Nanobody substitutions against an ATP synthase epsilon subunit

The surface covered by this nanobody was a patch of short strands and connecting loops, with a mixture of polar and hydrophobic side chains. It belonged to the epsilon subunit of F0F1 ATP synthase from a Parcubacteria group organism. All structures and binding outcomes here came from computation, not from experiment.

Target sequence: MNLLQLTVSRVDAPVFDGEVVSVHVPGVAGDMEIMANHEALISPLKAGVIRVDLENGETNRYDIESGTLEISNNHATILI

Starting nanobody: QVQLAESGGGLVQPGGSLRLSCSASGGWDRILSMGWYRQAPGKQRELVASISLGDSADTNYADSVKGRFTISRDNVEKRVYLEMNNLKPEDTAVYYCNAALPGISYWGQGTQVTVSS

The two are predicted to dock like this:
């Protein structure tokens, strides 16, 4: 099973860092679900909830007002 | 990259019909399949119908809509449609278009369908 490396950070503090099955984000143009091995992407995020699905079946949720998603080299970085 | 826009929702009486449309821009040739999901208040989002965009237009339907709903595609206009016939109050929900690509899926903003007497 391929896992996605995910980092979620506020300007000066980490929120999440680890391997995940998928992450759901509120993109400005609509919600997205990101999994491993996606091509590079940068997408602005709007207010909503980031949902992180972990390999053990657990989920983490983070409320955000805005942010940016960047995907490169099987690593998704979300700055909120 | 892929942007989805739904239209065609509304208020309809039981037994009525609606046709939902979803346009996809920014990546049609990379989309593997498209589908419609719905979410009623207090319920989890569920698959209603899906269709492959490759050479074969393979379809899949939820049991609750078989025989009443038809999904179709238009590769030239880059749209997917859901024809909903014999609508029931249980079909009331927000309907979301989804496009699945390798490593990512995109969602539309949703269109409300309300079936009420």
């Amino acid at each position: 099973m391929n896992l996605l490396q995910l980092t979620v950070s506020r300007v000066d503090a980490p929120v999440f860092d680890g391997e995940v099955v998928s992450v759901h984000v509120p993109g400005v143009a609509g919600d997205m679900e990101i999994m491993a091995n996606h091509e590079a992407l940068i997408s602005p995020l709007k207010a909503g909830v980031i949902r992180v699905d972990l390999e053990n079946g657990e989920t983490n949720r983070y409320d955000i007002e805005s942010g940016t998603l960047e995907i490169s080299n099987n690593h998704a970085t979300i700055l909120i | 990259q892929v942007q989805l826009a739904e239209s065609g929702g509304g208020l309809v009486q039981p037994g009525g019909s609606l046709r939902l449309s979803c346009s996809a821009s920014g990546g049609w040739d990379r989309i593997l399949s498209m589908g419609w999901y719905r979410q009623a208040p207090g319920k989890q989002r569920e698959l209603v119908a899906s269709i492959s965009l490759g050479d074969s237009a393979d379809t899949n339907y939820a049991d609750s809509v078989k025989g009443r709903f038809t999904i179709s595609r238009d590769n030239v206009e880059k749209r997917v449609y859901l024809e909903m016939n014999n609508l029931k109050p249980e079909d009331t929900a927000v309907y979301y278009c989804n496009a699945a690509l390798p490593g990512i899926s995109y969602w539309g903003q949703g269109t409300q369908v309300t079936v009420s007497s």

Residues are numbered sequentially along each chain, not by an antibody scheme. In the starting model, the nanobody's third binding loop, CDR3, ran beside a target strand and into the adjoining framework. Its Gly103, Ser105 and Trp107 made backbone hydrogen bonds with target Met35, Glu33 and Asp31, respectively. Between them, Ile104 rested against target Ile34 and His38, and Tyr106 against target Met32. Every substitution was made in the nanobody, on the current lead, which at first was the starting design.

Variant 1. Changing tyrosine 106 to glycine gave a nanobody predicted to bind more weakly. The ring that had covered target Met32 was gone, and the model no longer placed the binder reliably. Glycine offers no side chain to bury and loosens the backbone, and either could have mattered.

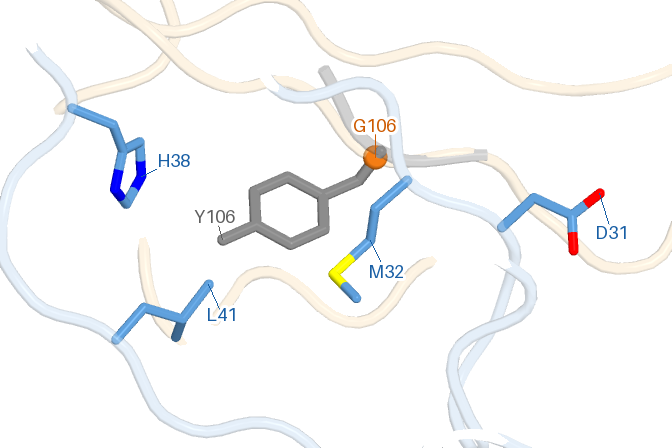
Tyrosine 106 to glycine, overlaid on the earlier pose near target Met32 and Leu41, with the old side chain gray, the new residue orange and the target blue. Throughout, dashed lines are the polar contacts of just the one model drawn; the discussion ignores those that don't recur across predictions.

Variant 2. With glycine 103 to glutamate and tyrosine 106 to leucine, predicted binding was weaker. No dependable binding position emerged. A charge had been added at the backbone bond to target Met35, and the ring over target Met32 removed, but the two effects could not be separated.

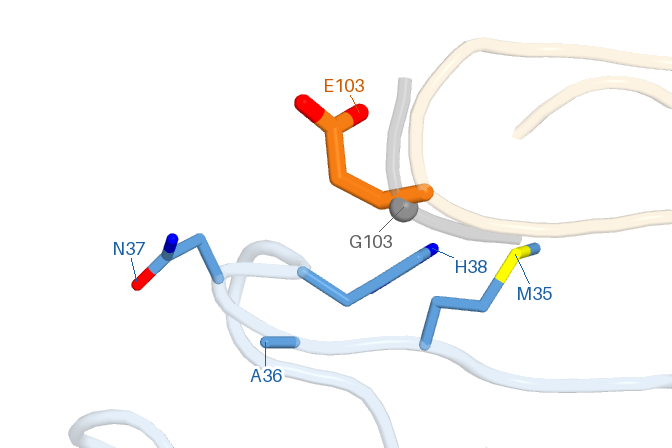
Glycine 103 to glutamate, near target Met35, Asn37 and His38.

Variant 3. Glycine 103 to tyrosine, paired with isoleucine 104 to methionine, was also predicted to bind more weakly. The docking was uncertain, so the new contacts were unknown. A ring may have crowded the backbone near target Met35, or flexible methionine may have fitted target Ile34 and His38 less well than branched isoleucine.

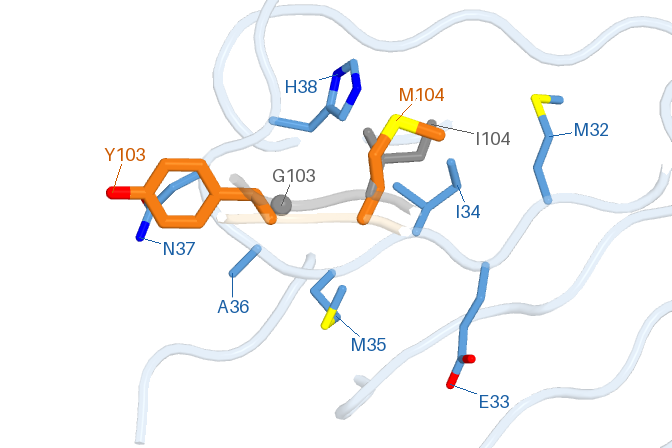
Glycine 103 to tyrosine and isoleucine 104 to methionine, near target Ile34, Met35 and His38.

Variant 4. Glycine 103 to isoleucine and serine 105 to leucine together weakened predicted binding. Both original residues had bonded through their backbones, to target Met35 and Glu33, and the variant lacked a trustworthy pose. Hydrophobic bulk possibly hindered the close approach that such pairing needs.

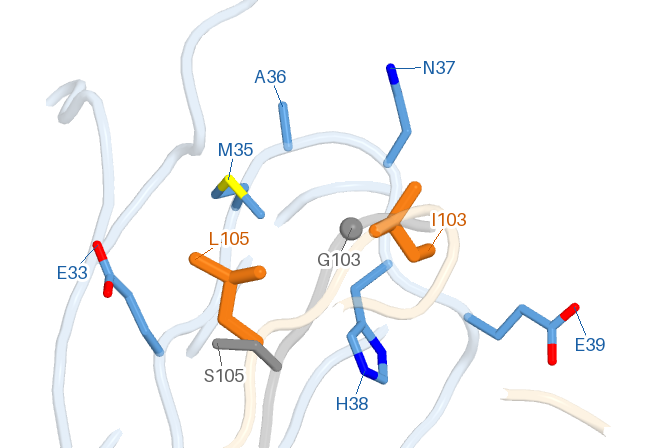
Glycine 103 to isoleucine and serine 105 to leucine, near target Glu33 and Met35.

Variant 5. After isoleucine 104 to arginine and serine 105 to glutamate, the nanobody was predicted to bind more weakly. Its placement was again unresolved. Arginine put a charge where isoleucine had met hydrophobic target Ile34, while glutamate could have repelled target Glu33.

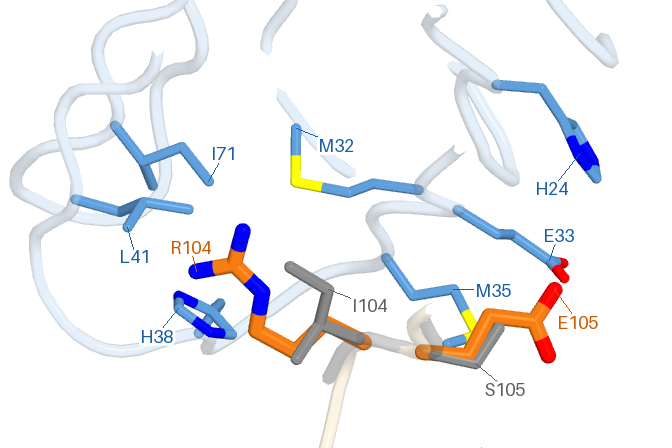
Isoleucine 104 to arginine and serine 105 to glutamate, overlaid on the earlier pose near target Glu33, His38 and Leu41.

Variant 6. Tyrosine 106 to histidine left predicted binding about the same. Histidine lay against target Met32 as tyrosine had, suggesting that a smaller, more polar ring could do the same job. The starting design remained the current lead.

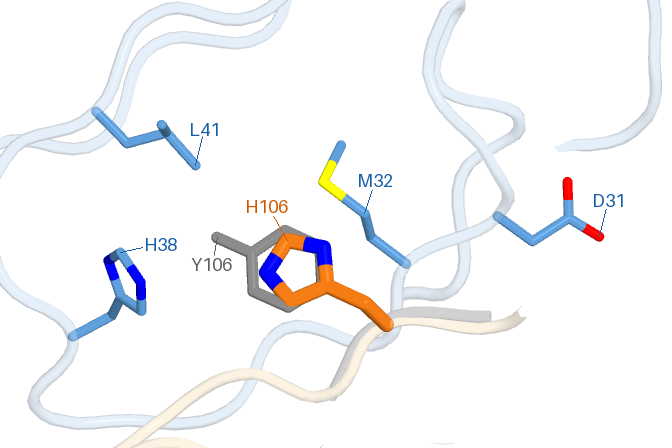
Tyrosine 106 to histidine, near target Met32 and Leu41.

Variant 7. Changing leucine 101 to threonine produced a variant predicted to bind more tightly, and it became the current lead. Leucine had made no lasting contact, whereas threonine, which carries a hydroxyl, hydrogen-bonded to target Glu39. Nearby, binder Pro102 gained a backbone bond with Glu39, and binder Ile104 gained packing against target Glu39 and Leu41. One polar anchor seemed to have settled the surrounding loop.

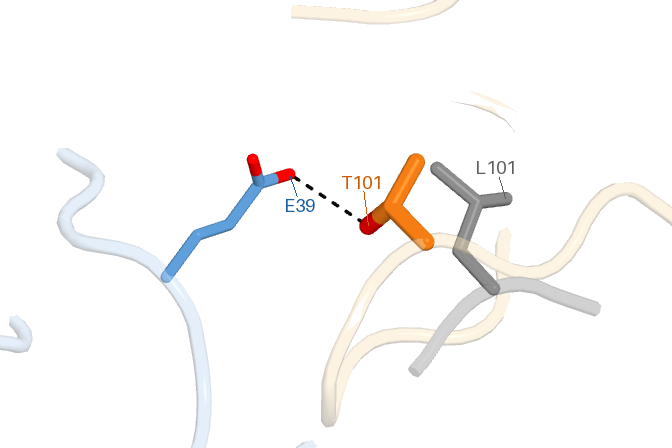
Leucine 101 to threonine, beside target Glu39.

Variant 8. Proline 102 to arginine, with tyrosine 106 to phenylalanine, was predicted to bind more tightly, and both were carried forward. Arginine kept the backbone bond with target Glu39, lay against that residue, and reached the backbone of target Asn37 and His38 with new hydrogen bonds. Phenylalanine preserved the contact with target Met32. The added contacts pointed to arginine, a long hydrogen-bond donor, although neither substitution was tested alone.

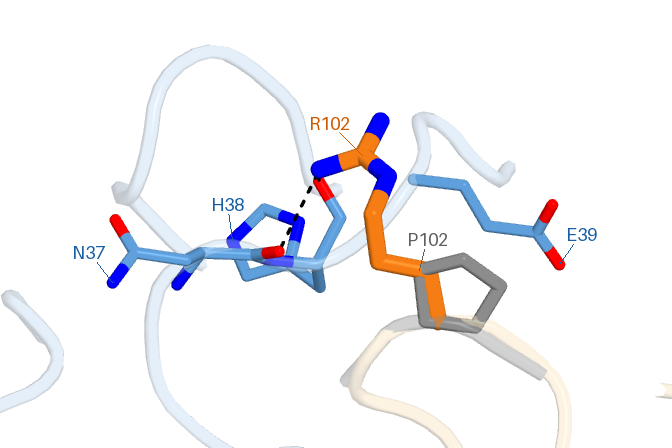
Proline 102 to arginine, beside target Asn37, His38 and Glu39.

Variant 9. Weaker binding was predicted for methionine 34 to isoleucine, in CDR1, combined with arginine 102 to proline. Binder position 34 had no steady contact in either form. Proline retained only the backbone bond with target Glu39, so losing arginine's other contacts was the likelier cause, though an internal effect of isoleucine remained possible.

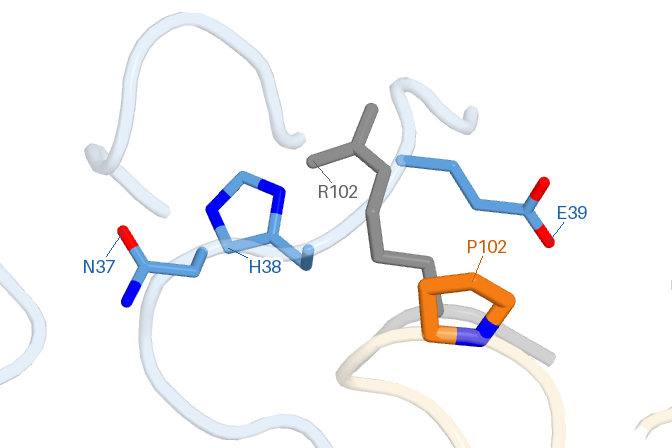
Arginine 102 to proline, beside target Asn37, His38 and Glu39.

Variant 10. With threonine 101 to glycine and serine 105 to leucine, the nanobody was predicted to bind far more weakly. The model could not settle on a pose. Glycine lacked the hydroxyl that had held target Glu39, and leucine placed a hydrophobic group by acidic target Glu33. Either or both may have been responsible.

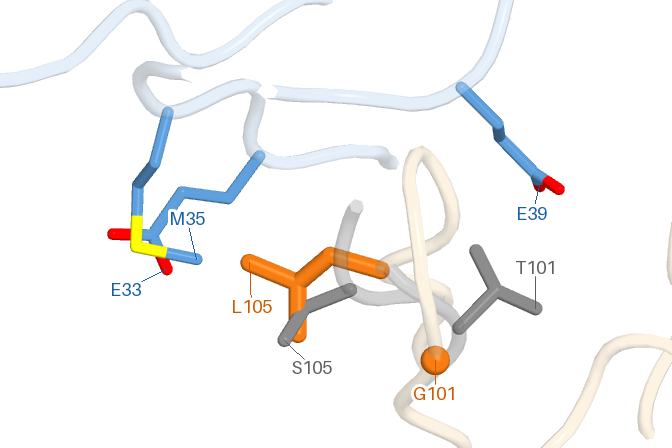
Threonine 101 to glycine and serine 105 to leucine, overlaid on the earlier pose near target Glu33 and Glu39.

Variant 11. Alanine 100 to lysine and serine 105 to asparagine tightened predicted binding, and this pair entered the current lead. Asparagine kept the backbone bond with target Glu33 and added a second hydrogen bond, plausibly because its amide reached farther than serine's hydroxyl. Neither residue at position 100 touched the target consistently, so lysine's share was unknown.

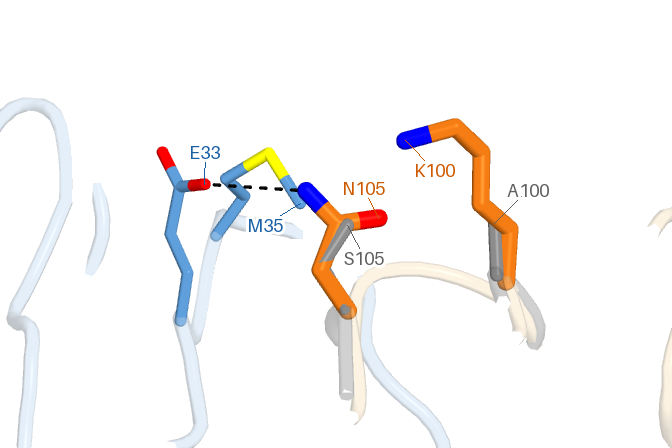
Alanine 100 to lysine and serine 105 to asparagine, with target Glu33 and Met35.

Variant 12. The combination of arginine 102 to isoleucine and asparagine 105 to serine was predicted to bind more weakly. Isoleucine leaned on target His38 but could not reproduce arginine's hydrogen bonds to that loop, and serine gave up the extra bond to target Glu33. The new packing apparently did not offset these losses.

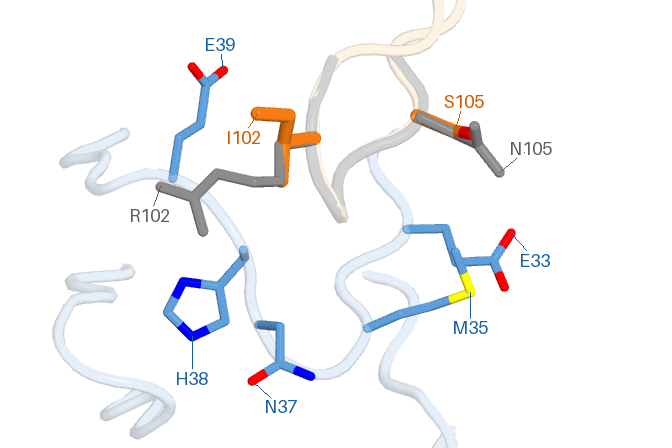
Arginine 102 to isoleucine and asparagine 105 to serine, near target Glu33, His38 and Glu39.

Variant 13. Predicted binding also weakened with arginine 102 to histidine and asparagine 105 to threonine. Only the backbone bonds to target Glu39 and Glu33 survived at these positions, and binder Thr101 lost its packing on Glu39. Both new side chains were polar, which suggested that reach and geometry mattered too.

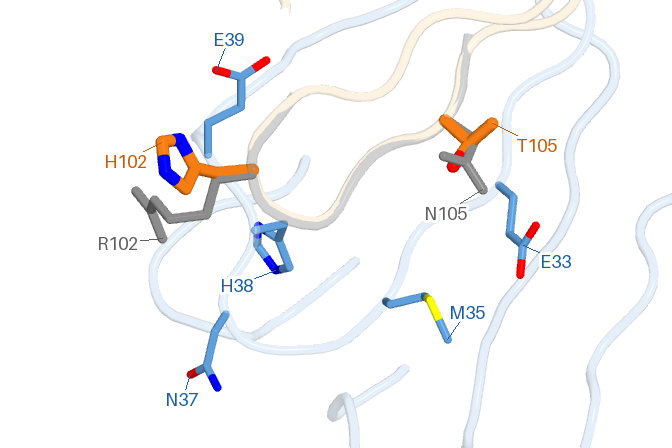
Arginine 102 to histidine and asparagine 105 to threonine, near target Glu33, Asn37 and Glu39.

Variant 14. Arginine 30 to threonine, in CDR1, together with arginine 102 to alanine, was predicted to bind far more weakly. In the current lead, binder Arg30 formed a salt bridge with target Glu39, which threonine only grazed. Alanine kept just the backbone bond to Glu39. The drop exceeded those in other variants that replaced Arg102, hinting that the salt bridge was important.

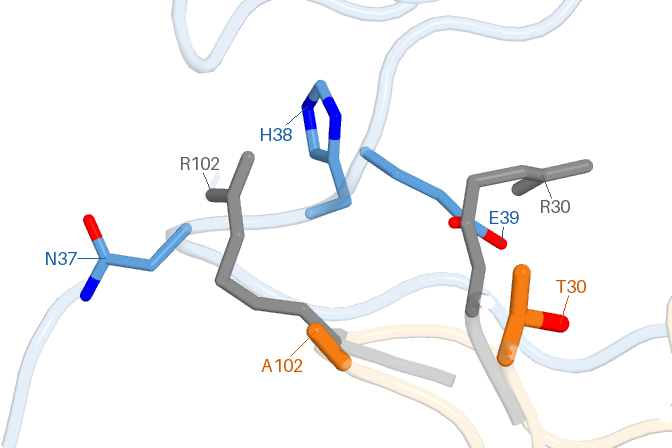
Arginine 30 to threonine and arginine 102 to alanine, near target Asn37, His38 and Glu39.

Variant 15. On its own, phenylalanine 106 to threonine gave far weaker predicted binding. The ring had spanned target Met32 and Leu41, while threonine merely brushed target Asp31 and Met32. A short, polar side chain probably left this hydrophobic patch uncovered.

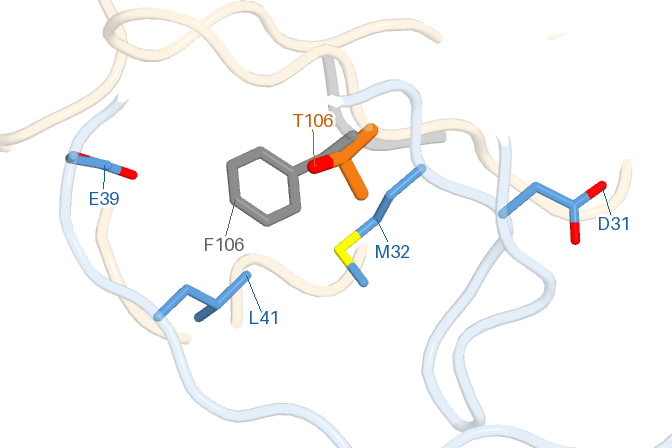
Phenylalanine 106 to threonine, near target Asp31, Met32 and Leu41.

Variant 16. Phenylalanine 106 to leucine was likewise predicted to bind far more weakly. Leucine still met target Met32 but lost target Leu41. Since histidine had earlier matched tyrosine, a flat ring seemed to matter more here than hydrophobicity alone.

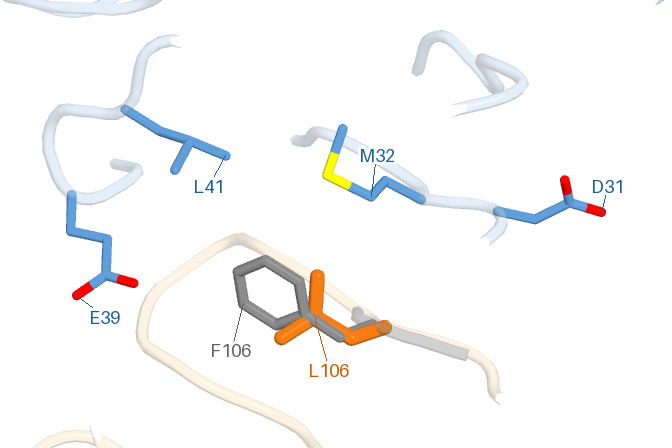
Phenylalanine 106 to leucine, near target Met32 and Leu41.

The best design overall was variant 11, carrying Lys100, Thr101, Arg102, Asn105 and Phe106. It was predicted to bind far more tightly than the starting nanobody, with moderate confidence in the modelled interface.

Final nanobody: QVQLAESGGGLVQPGGSLRLSCSASGGWDRILSMGWYRQAPGKQRELVASISLGDSADTNYADSVKGRFTISRDNVEKRVYLEMNNLKPEDTAVYYCNAKTRGINFWGQGTQVTVSS

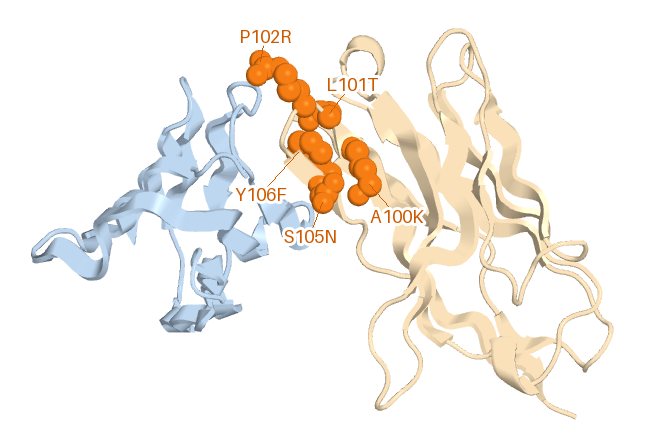
The final complex, with the target pale blue, the nanobody pale orange and the substituted side chains as orange spheres.

The predictions favored a binder that paired its backbone with target Asp31, Glu33, Met35 and Glu39, and reinforced that pairing with side chains. Target Glu39 was a hub, engaged by a hydroxyl at binder position 101 and a positive charge at 30. Arginine at 102 reached the target's Asn37 and His38 backbone, and an amide at 105 suited target Glu33. Hydrophobic contact came from binder Ile104, against target Ile34, Leu41 and Ile71, and from an aromatic ring at 106, over target Met32 and Leu41.

The clearest thing to avoid was a nonaromatic residue at binder position 106. On less certain evidence from paired substitutions, the predictions also disfavored enlarging Gly103, replacing Ile104, putting leucine or glutamate at 105, and giving up the hydrogen-bond donors at 30, 101 and 102.